The target was DNA polymerase III subunit chi from unclassified Gammaproteobacteria.

Target sequence: MWRLGYHKDRYHVTRIDFYQIETNETAAAFTCRLVDKIYHLGHRIYVHADTMIAVEELDELLWSFKSDRFIPHCLLSTDDTPIHIGCDTMSAIDVSLPCDDVLINLSGKVPDFFSRFTRVAEVVPLDQNSRDAARQNYRFYNDRGYPLKYHRMQEA

Starting minibinder sequence: QPSSRPFTESEKAILASFKKSKESRAKVKARWAELAAAAGLDFEELFKSALREELAEFAARRQQ

Backbone model:
């Protein structure tokens, strides 16, 4: 049955969701809220950040953003932890990714491995450089026919 | 420890990540130490128990 599961993944096209942050919320803070939501829906998550500094920032924030509970996570490795955080300079990626459910992309470019995931969340903070990078990524996905949704994350 | 099976590699990785010394993580560690003291438990006993429960709940949610 592993063949049917594997072929099922080949029959499902990766779905892309863009989250445009329209407040002063940082990408790291928004990502913590998104990880919390997706994790509690029963999905495994890989968060792909731009730099090791961003990885460490998110790691600290995930441990501390909820005062009465925690979101179990670790840095990128080959174990079956529900949530991993990594970036390109962490070399474990060339062997295998820890999951195939949800990729949260904070890196500003389309990772080569994006299509291994069922869903990709593109997190877009307000600054112009991030918006420009998101437009390039949107065009990449759109030109290739991936299902796209765009969400404006306004302050209420 | 009556209910303690060996920690899985995933559980070990999560615990190691939590134990890293960082300023923001120090506040979370202090809160867990306070909770453990109030409950009359060692920090690692409380954390391991909470982690096992959380991962079991996650596994159950995936089955839904």
């Amino acid at each position: 049955m592993w063949r049917l599961g594997y072929h099922k993944d080949r029959y499902h096209v990766t779905r892309i969701d863009f989250y445009q942050i329209e407040t002063n919320e940082t990408a790291a803070a928004f990502t913590c809220r998104l990880v919390d939501k997706i994790y509690h829906l029963g999905h495994r998550i890989y968060v792909h950040a731009d730099t090791m500094i961003a990885v460490e920032e998110l790691d600290e924030l995930l441990w501390s953003f909820k005062s009465d509970r925690f979101i179990p996570h670790c840095l990128l490795s080959t174990d079956d932890t529900p949530i991993h955080i990594g970036c390109d300079t962490m070399s474990a990626i060339d062997v295998s990714l820890p999951c195939d459910d949800v990729l949260i992309n904070l890196s500003g470019k389309v990772p080569d491995f994006f299509s291994r995931f069922t869903r990709v969340a593109e997190v877009v903070p307000l600054d112009q450089n991030s918006r420009d990078a998101a437009r390039q990524n949107y065009r990449f996905y759109n030109d290739r026919g991936y299902p796209l949704k765009y969400h404006r994350m306004q302050e209420a | 420890q009556p209910s303690s099976r060996p920690f899985t590699e995933s559980e070990k990785a999560i615990l190691a990540s939590f134990k890293k010394s960082k300023e923001s993580r120090a506040k979370v560690k202090a809160r867990w130490a306070e909770l453990a003291a109030a409950a009359g438990l060692d920090f690692e006993e409380l954390f391991k128990s909470a982690l096992r429960e959380e991962l079991a709940e996650f596994a159950a949610r995936r089955q839904q």

All structures and changes in binding described here were computed, not measured.

## Variant 1: positions 14 and 18

With valine in place of Ile14 and proline in place of Phe18, the binder ranked far worse, and no reliable pose emerged. Both original residues, in the first helix, had packed against the target's Trp63, with Ile14 also reaching Pro72 and Thr81. Valine is shorter and proline disrupts helices, so either edit could have undermined this hydrophobic contact.

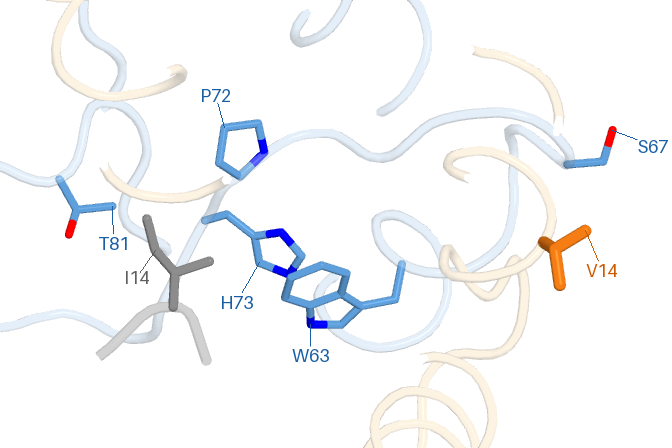
Valine (orange) in place of Ile14 (gray), overlaid on the parent's pose, with target residues including Trp63, Pro72 and Thr81 (blue). Here and below, any dashes link polar atoms that lie close in one sampled model; the text goes by what most predictions agree on, which may be fewer bonds.

## Variant 2: positions 43 and 50

Valine in place of Phe43 and lysine in place of Ala50, both in the third helix, improved the modelled interface. Position 43 made no persistent target contact with either residue, and position 50 only grazed the target's Phe70. Elsewhere, binder Glu54 gained packing against Phe70, and binder Ser10 a hydrogen bond to the target's Asp80. The benefit may have been indirect and could not be assigned to either edit. Both were carried forward in the new parent.

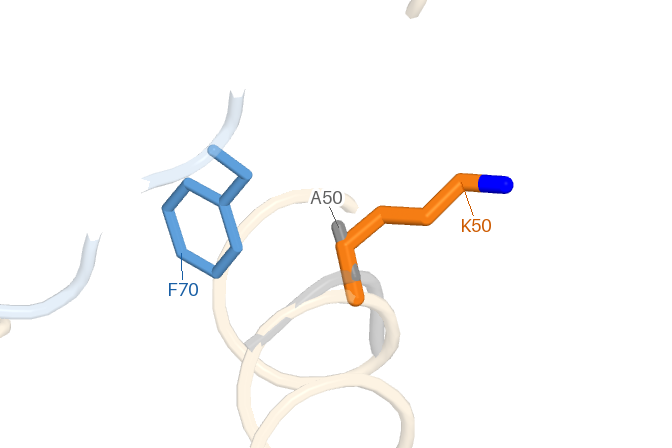
Lysine in place of Ala50, with target Phe70.

## Variant 3: positions 14 and 62

Tryptophan in place of Ile14, together with serine in place of Arg62, was predicted to destabilize the complex. The indole kept the target's Trp63 and Pro72 and reached Phe70, Ile71 and His73, but lost Thr81, as did binder Ser10. In the third helix, Arg62 had formed a salt bridge with the target's Asp101 and a hydrogen bond to the Gly42 backbone; serine merely packed against Gly42. Crowding by the indole or loss of these polar contacts could have been responsible.

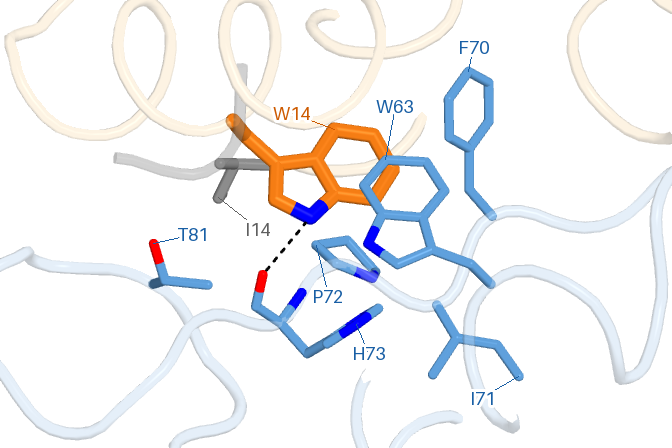
Tryptophan in place of Ile14, with target Trp63, Phe70, Ile71, Pro72, His73 and Thr81.

## Variant 4: position 20

The binder with tyrosine in place of Lys20 ranked worse than the parent. From the first helix, the lysine had formed a salt bridge with the target's Asp59, whereas tyrosine found no lasting partner. This single edit suggested that a positive charge suited the acidic surface better than an aromatic ring.

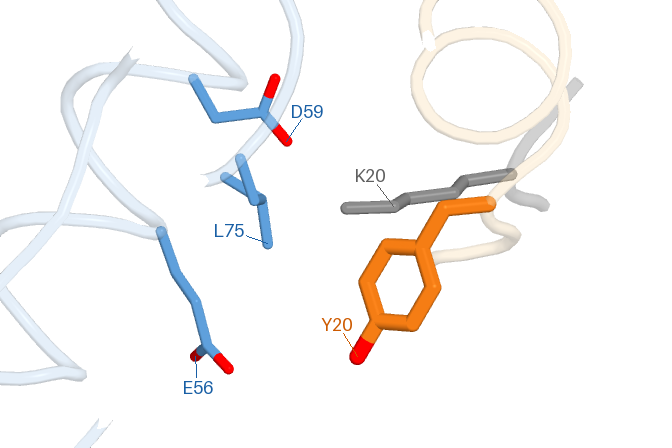
Tyrosine in place of Lys20, with target Glu56, Asp59 and Leu75.

## Variant 5: position 13

Arginine in place of Ala13 left the ranking essentially unchanged. This first-helix position kept its packing against the target's Cys74 and added contact with Ser77 and a salt bridge to Asp79. The cost of desolvating and ordering a long, charged side chain may have offset those gains. The parent was retained.

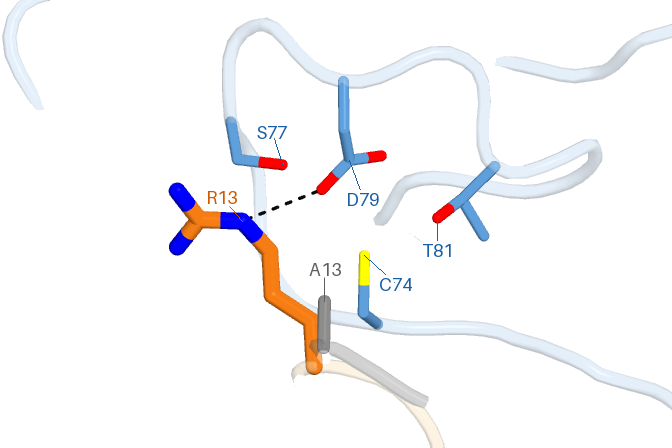
Arginine in place of Ala13, with target Cys74, Ser77, Asp79 and Thr81.

## Variant 6: positions 22 and 24

With arginine in place of Lys22 and valine in place of Ser24, the modelled interface deteriorated. Both positions, late in the first helix, had contacted the target's Glu60. Arginine exchanged the lysine's packing for a hydrogen bond through its backbone, while valine, lacking a hydroxyl, lost the serine's hydrogen bond and hardly reached Glu60. Binder Ser10 also lost its bonds to the target's Asp80, leaving several possible causes.

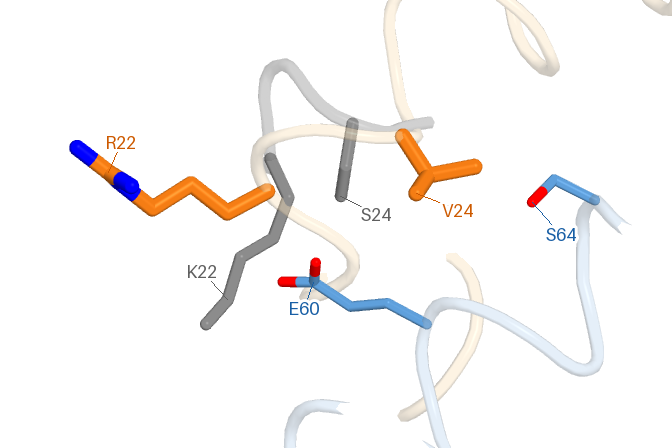
Arginine in place of Lys22 and valine in place of Ser24, with target Glu60 and Ser64.

## Variant 7: positions 14 and 55

Leucine in place of Ile14, combined with valine in place of Leu55, was predicted to destabilize the complex greatly. Leu14 touched the target's Pro72, His73 and Thr81 but no longer Trp63. In the third helix, the shorter Val55 lost the packing that leucine had made against the target's Pro72 and Pro82. Hydrophobic character alone thus seemed insufficient without the right length and shape.

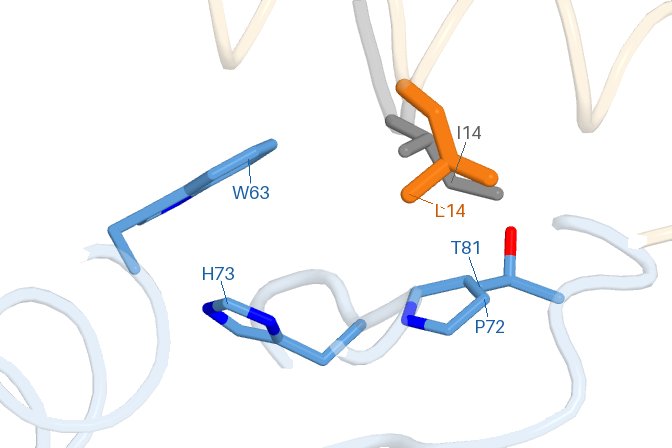
Leucine in place of Ile14, with target Trp63, Pro72, His73 and Thr81.

## Variant 8: position 22

A binder carrying phenylalanine in place of Lys22 ranked better. The lysine had packed against the target's Glu60, but the ring made no consistent target contact. Instead, binder Ser21 gained a hydrogen bond to the target's Asp59, and binder Ser17 and Val28 gained packing against its Cys74 and Glu60, respectively, although Ser10 and Ser17 lost some hydrogen bonds. The edit may have helped by altering how the binder's helices settled on the target. This variant became the parent.

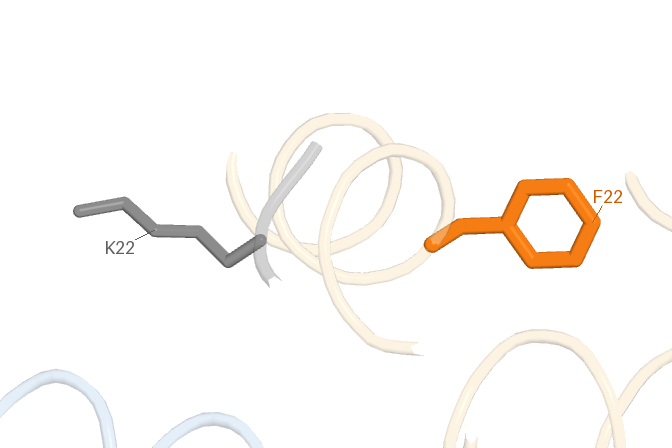
Phenylalanine in place of Lys22, with the earlier binder overlaid on the new pose and no target residue near enough to draw.

## Variant 9: positions 14 and 62

Given phenylalanine in place of Ile14 and isoleucine in place of Arg62, the binder ranked far worse and could not be placed with confidence. Ile14 had fitted among the target's Trp63, Pro72, His73 and Thr81, where a rigid ring may have been too bulky. Isoleucine at position 62 had no charge with which to replace the salt bridge to the target's Asp101.

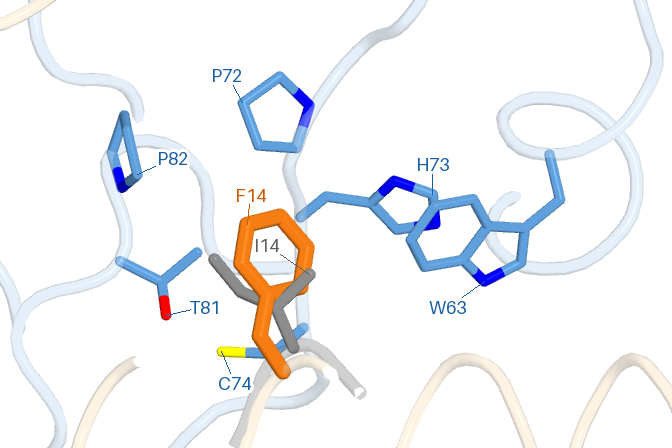
Phenylalanine in place of Ile14, with target residues including Trp63, Pro72, His73 and Thr81.

## Variant 10: position 25

Lysine in place of Arg25 made no appreciable difference to the modelled interface. From the loop after the first helix, arginine had formed a salt bridge with the target's Glu60. Lysine still packed there but paired with Asp59 and hydrogen-bonded to the Glu56 backbone. The clustered carboxylates apparently accommodated either cation, and the parent kept its arginine.

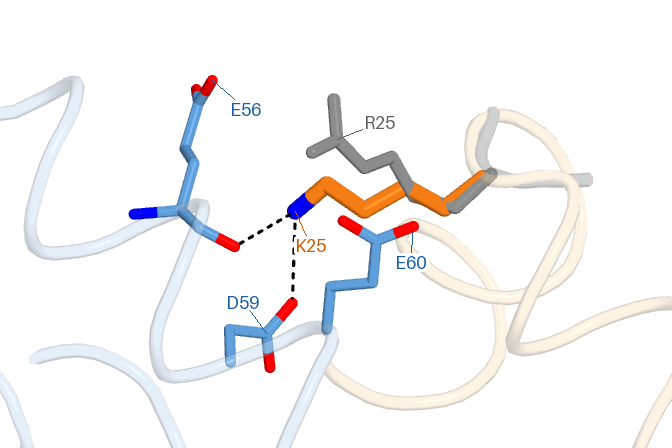
Lysine in place of Arg25, with target Glu56, Asp59 and Glu60.

## Variant 11: positions 50 and 54

With tyrosine in place of Lys50 and methionine in place of Glu54, the modelled interface deteriorated sharply. Tyr50 kept contact with the target's Phe70 and added Arg69. Met54 lost Phe70 and hydrogen-bonded to the target's Tyr39 through its backbone, where glutamate had used its side chain. The pose shifted, and binder Ile14 left the target's Trp63. The added bulk or the missing carboxylate may have displaced the binder.

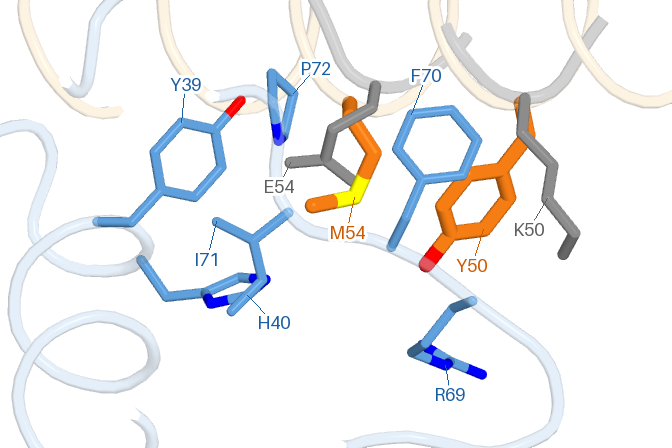
Tyrosine in place of Lys50 and methionine in place of Glu54, with target residues including Tyr39, Arg69, Phe70 and Pro72.

## Variant 12: positions 13 and 51

The combination of leucine in place of Ala13 and isoleucine in place of Leu51 ranked worse. Leu13 retained the target's Cys74 and also touched Asp79, while Ile51, in the third helix, packed against Phe70 as leucine had. The contacts offered no clear explanation, although a nonpolar group beside a carboxylate and a β-branched residue within a helix can each carry a cost.

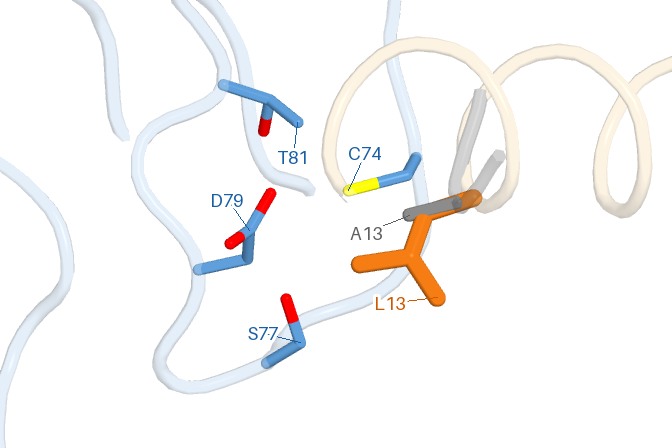
Leucine in place of Ala13, with target Cys74, Ser77, Asp79 and Thr81.

## Variant 13: positions 9 and 62

Leucine in place of Glu9 and glutamine in place of Arg62 were together predicted to destabilize the complex. Position 9, in the first helix, went from no regular contact to brushing the target's Asp79. Gln62 hydrogen-bonded to the target's Arg44, relieving a close approach of positive charges, but lost Gly42 and the Asp101 salt bridge. Those losses were the likelier cause, though the edits were not separated.

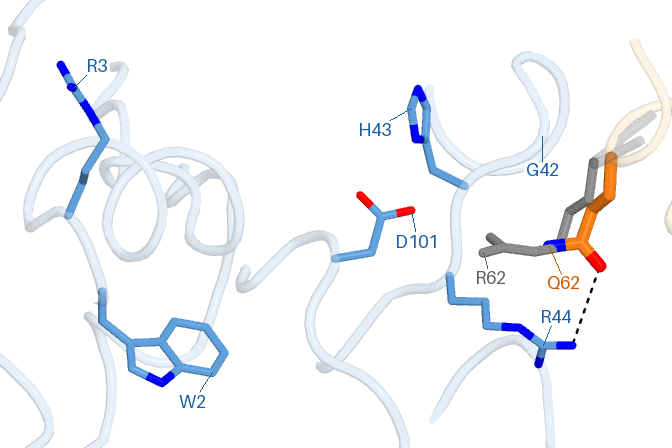
Glutamine in place of Arg62, with target residues including Gly42, Arg44 and Asp101.

## Variant 14: positions 14 and 47

With leucine in place of Ile14 and valine in place of Phe47, the binder ranked worse. Here leucine preserved the isoleucine's contacts, including the target's Trp63, so its loss of that residue in variant 7 had depended on context. In the third helix, Phe47 had spanned the target's Trp63 and Phe70, whereas valine reached only Phe70. Reduced aromatic packing plausibly contributed, and binder Ser10 and Ala13 also lost packing.

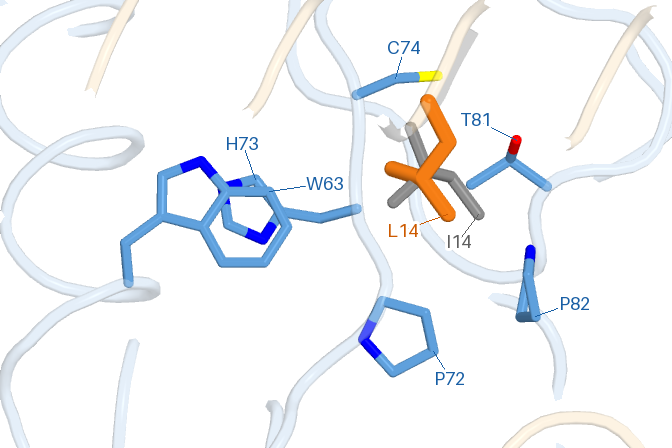
Leucine in place of Ile14, with target residues including Trp63, Pro72, His73 and Thr81.

## Variant 15: positions 18 and 31

Aspartate in place of Phe18, alongside phenylalanine in place of Arg31, ranked far worse and yielded no dependable pose. Phe18 had packed against the target's Trp63, a poor partner for a small, charged side chain. In the second helix, Arg31 had touched the target's Ser64 and hydrogen-bonded to Ser67, a bond that a phenyl ring cannot supply. Either mismatch could have been damaging.

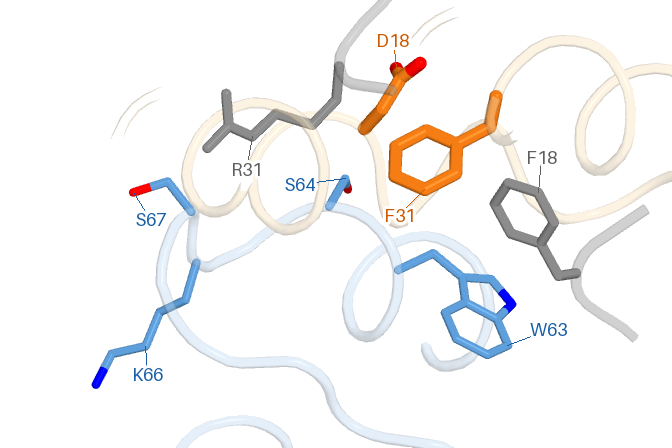
Aspartate in place of Phe18 and phenylalanine in place of Arg31, overlaid on the parent's pose, with target Trp63, Ser64, Lys66 and Ser67.

## Variant 16: position 58

Isoleucine in place of Phe58 caused the modelled interface to deteriorate. From the third helix, the ring had covered the target's Tyr39, Gly42, His43, Arg44 and Pro82; isoleucine reached only Tyr39 and His40. Binder Arg62 also lost its salt bridge to the target's Asp101. A broad aromatic side chain therefore appeared to fill this site and perhaps to position its neighbor.

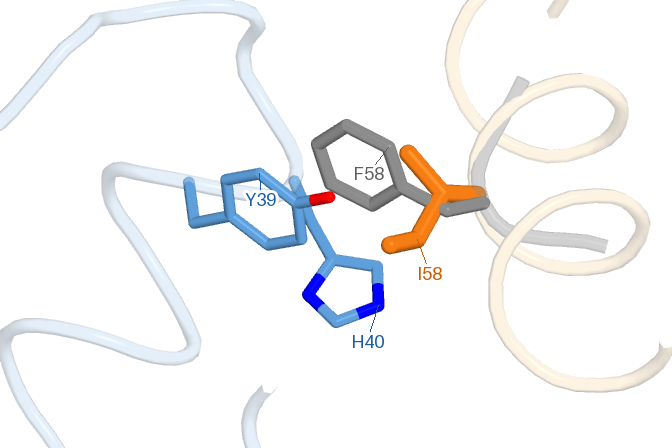
Isoleucine in place of Phe58, with the earlier binder overlaid on the new pose and target Tyr39 and His40 drawn.

## Final design and target preferences

The best design was variant 8, which carried valine in place of Phe43, lysine in place of Ala50 and phenylalanine in place of Lys22. It ranked far better than the starting binder, and its interface was predicted with confidence.

Final sequence: QPSSRPFTESEKAILASFKKSFESRAKVKARWAELAAAAGLDVEELFKSKLREELAEFAARRQQ

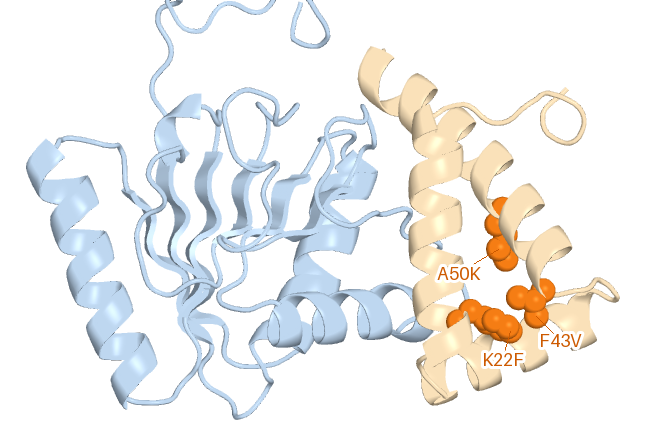
The final complex, with the target in pale blue, the binder in pale orange and side chains differing from the start as orange spheres.

The predictions favored closely fitted hydrophobic side chains over the target's Trp63, Phe70, Pro72 and Pro82: aromatic at binder positions 18 and 47, and aliphatic at 14, 51 and 55. They also favored an aromatic ring at binder position 58, between the target's Tyr39 and Arg44. Of these positions, only 58 was tested alone.

Among polar contacts, the models favored binder cations at positions 20 and 25, facing the target's Asp59 and Glu60, and Arg62 facing its Asp101. They retained hydrogen bonds from binder Arg31 to target Ser67 and from binder Glu54 to target Tyr39, although paired edits left the individual worth of positions 31, 54 and 62 uncertain.

The predicted gains came from positions with little or no direct target contact, whereas an added salt bridge at binder position 13 brought none. Overall, the predictions favored adjusting the periphery while avoiding shorter side chains in the hydrophobic patch, bulky rings at position 14, proline or charge at 18, and the loss of cations facing the target's acidic residues.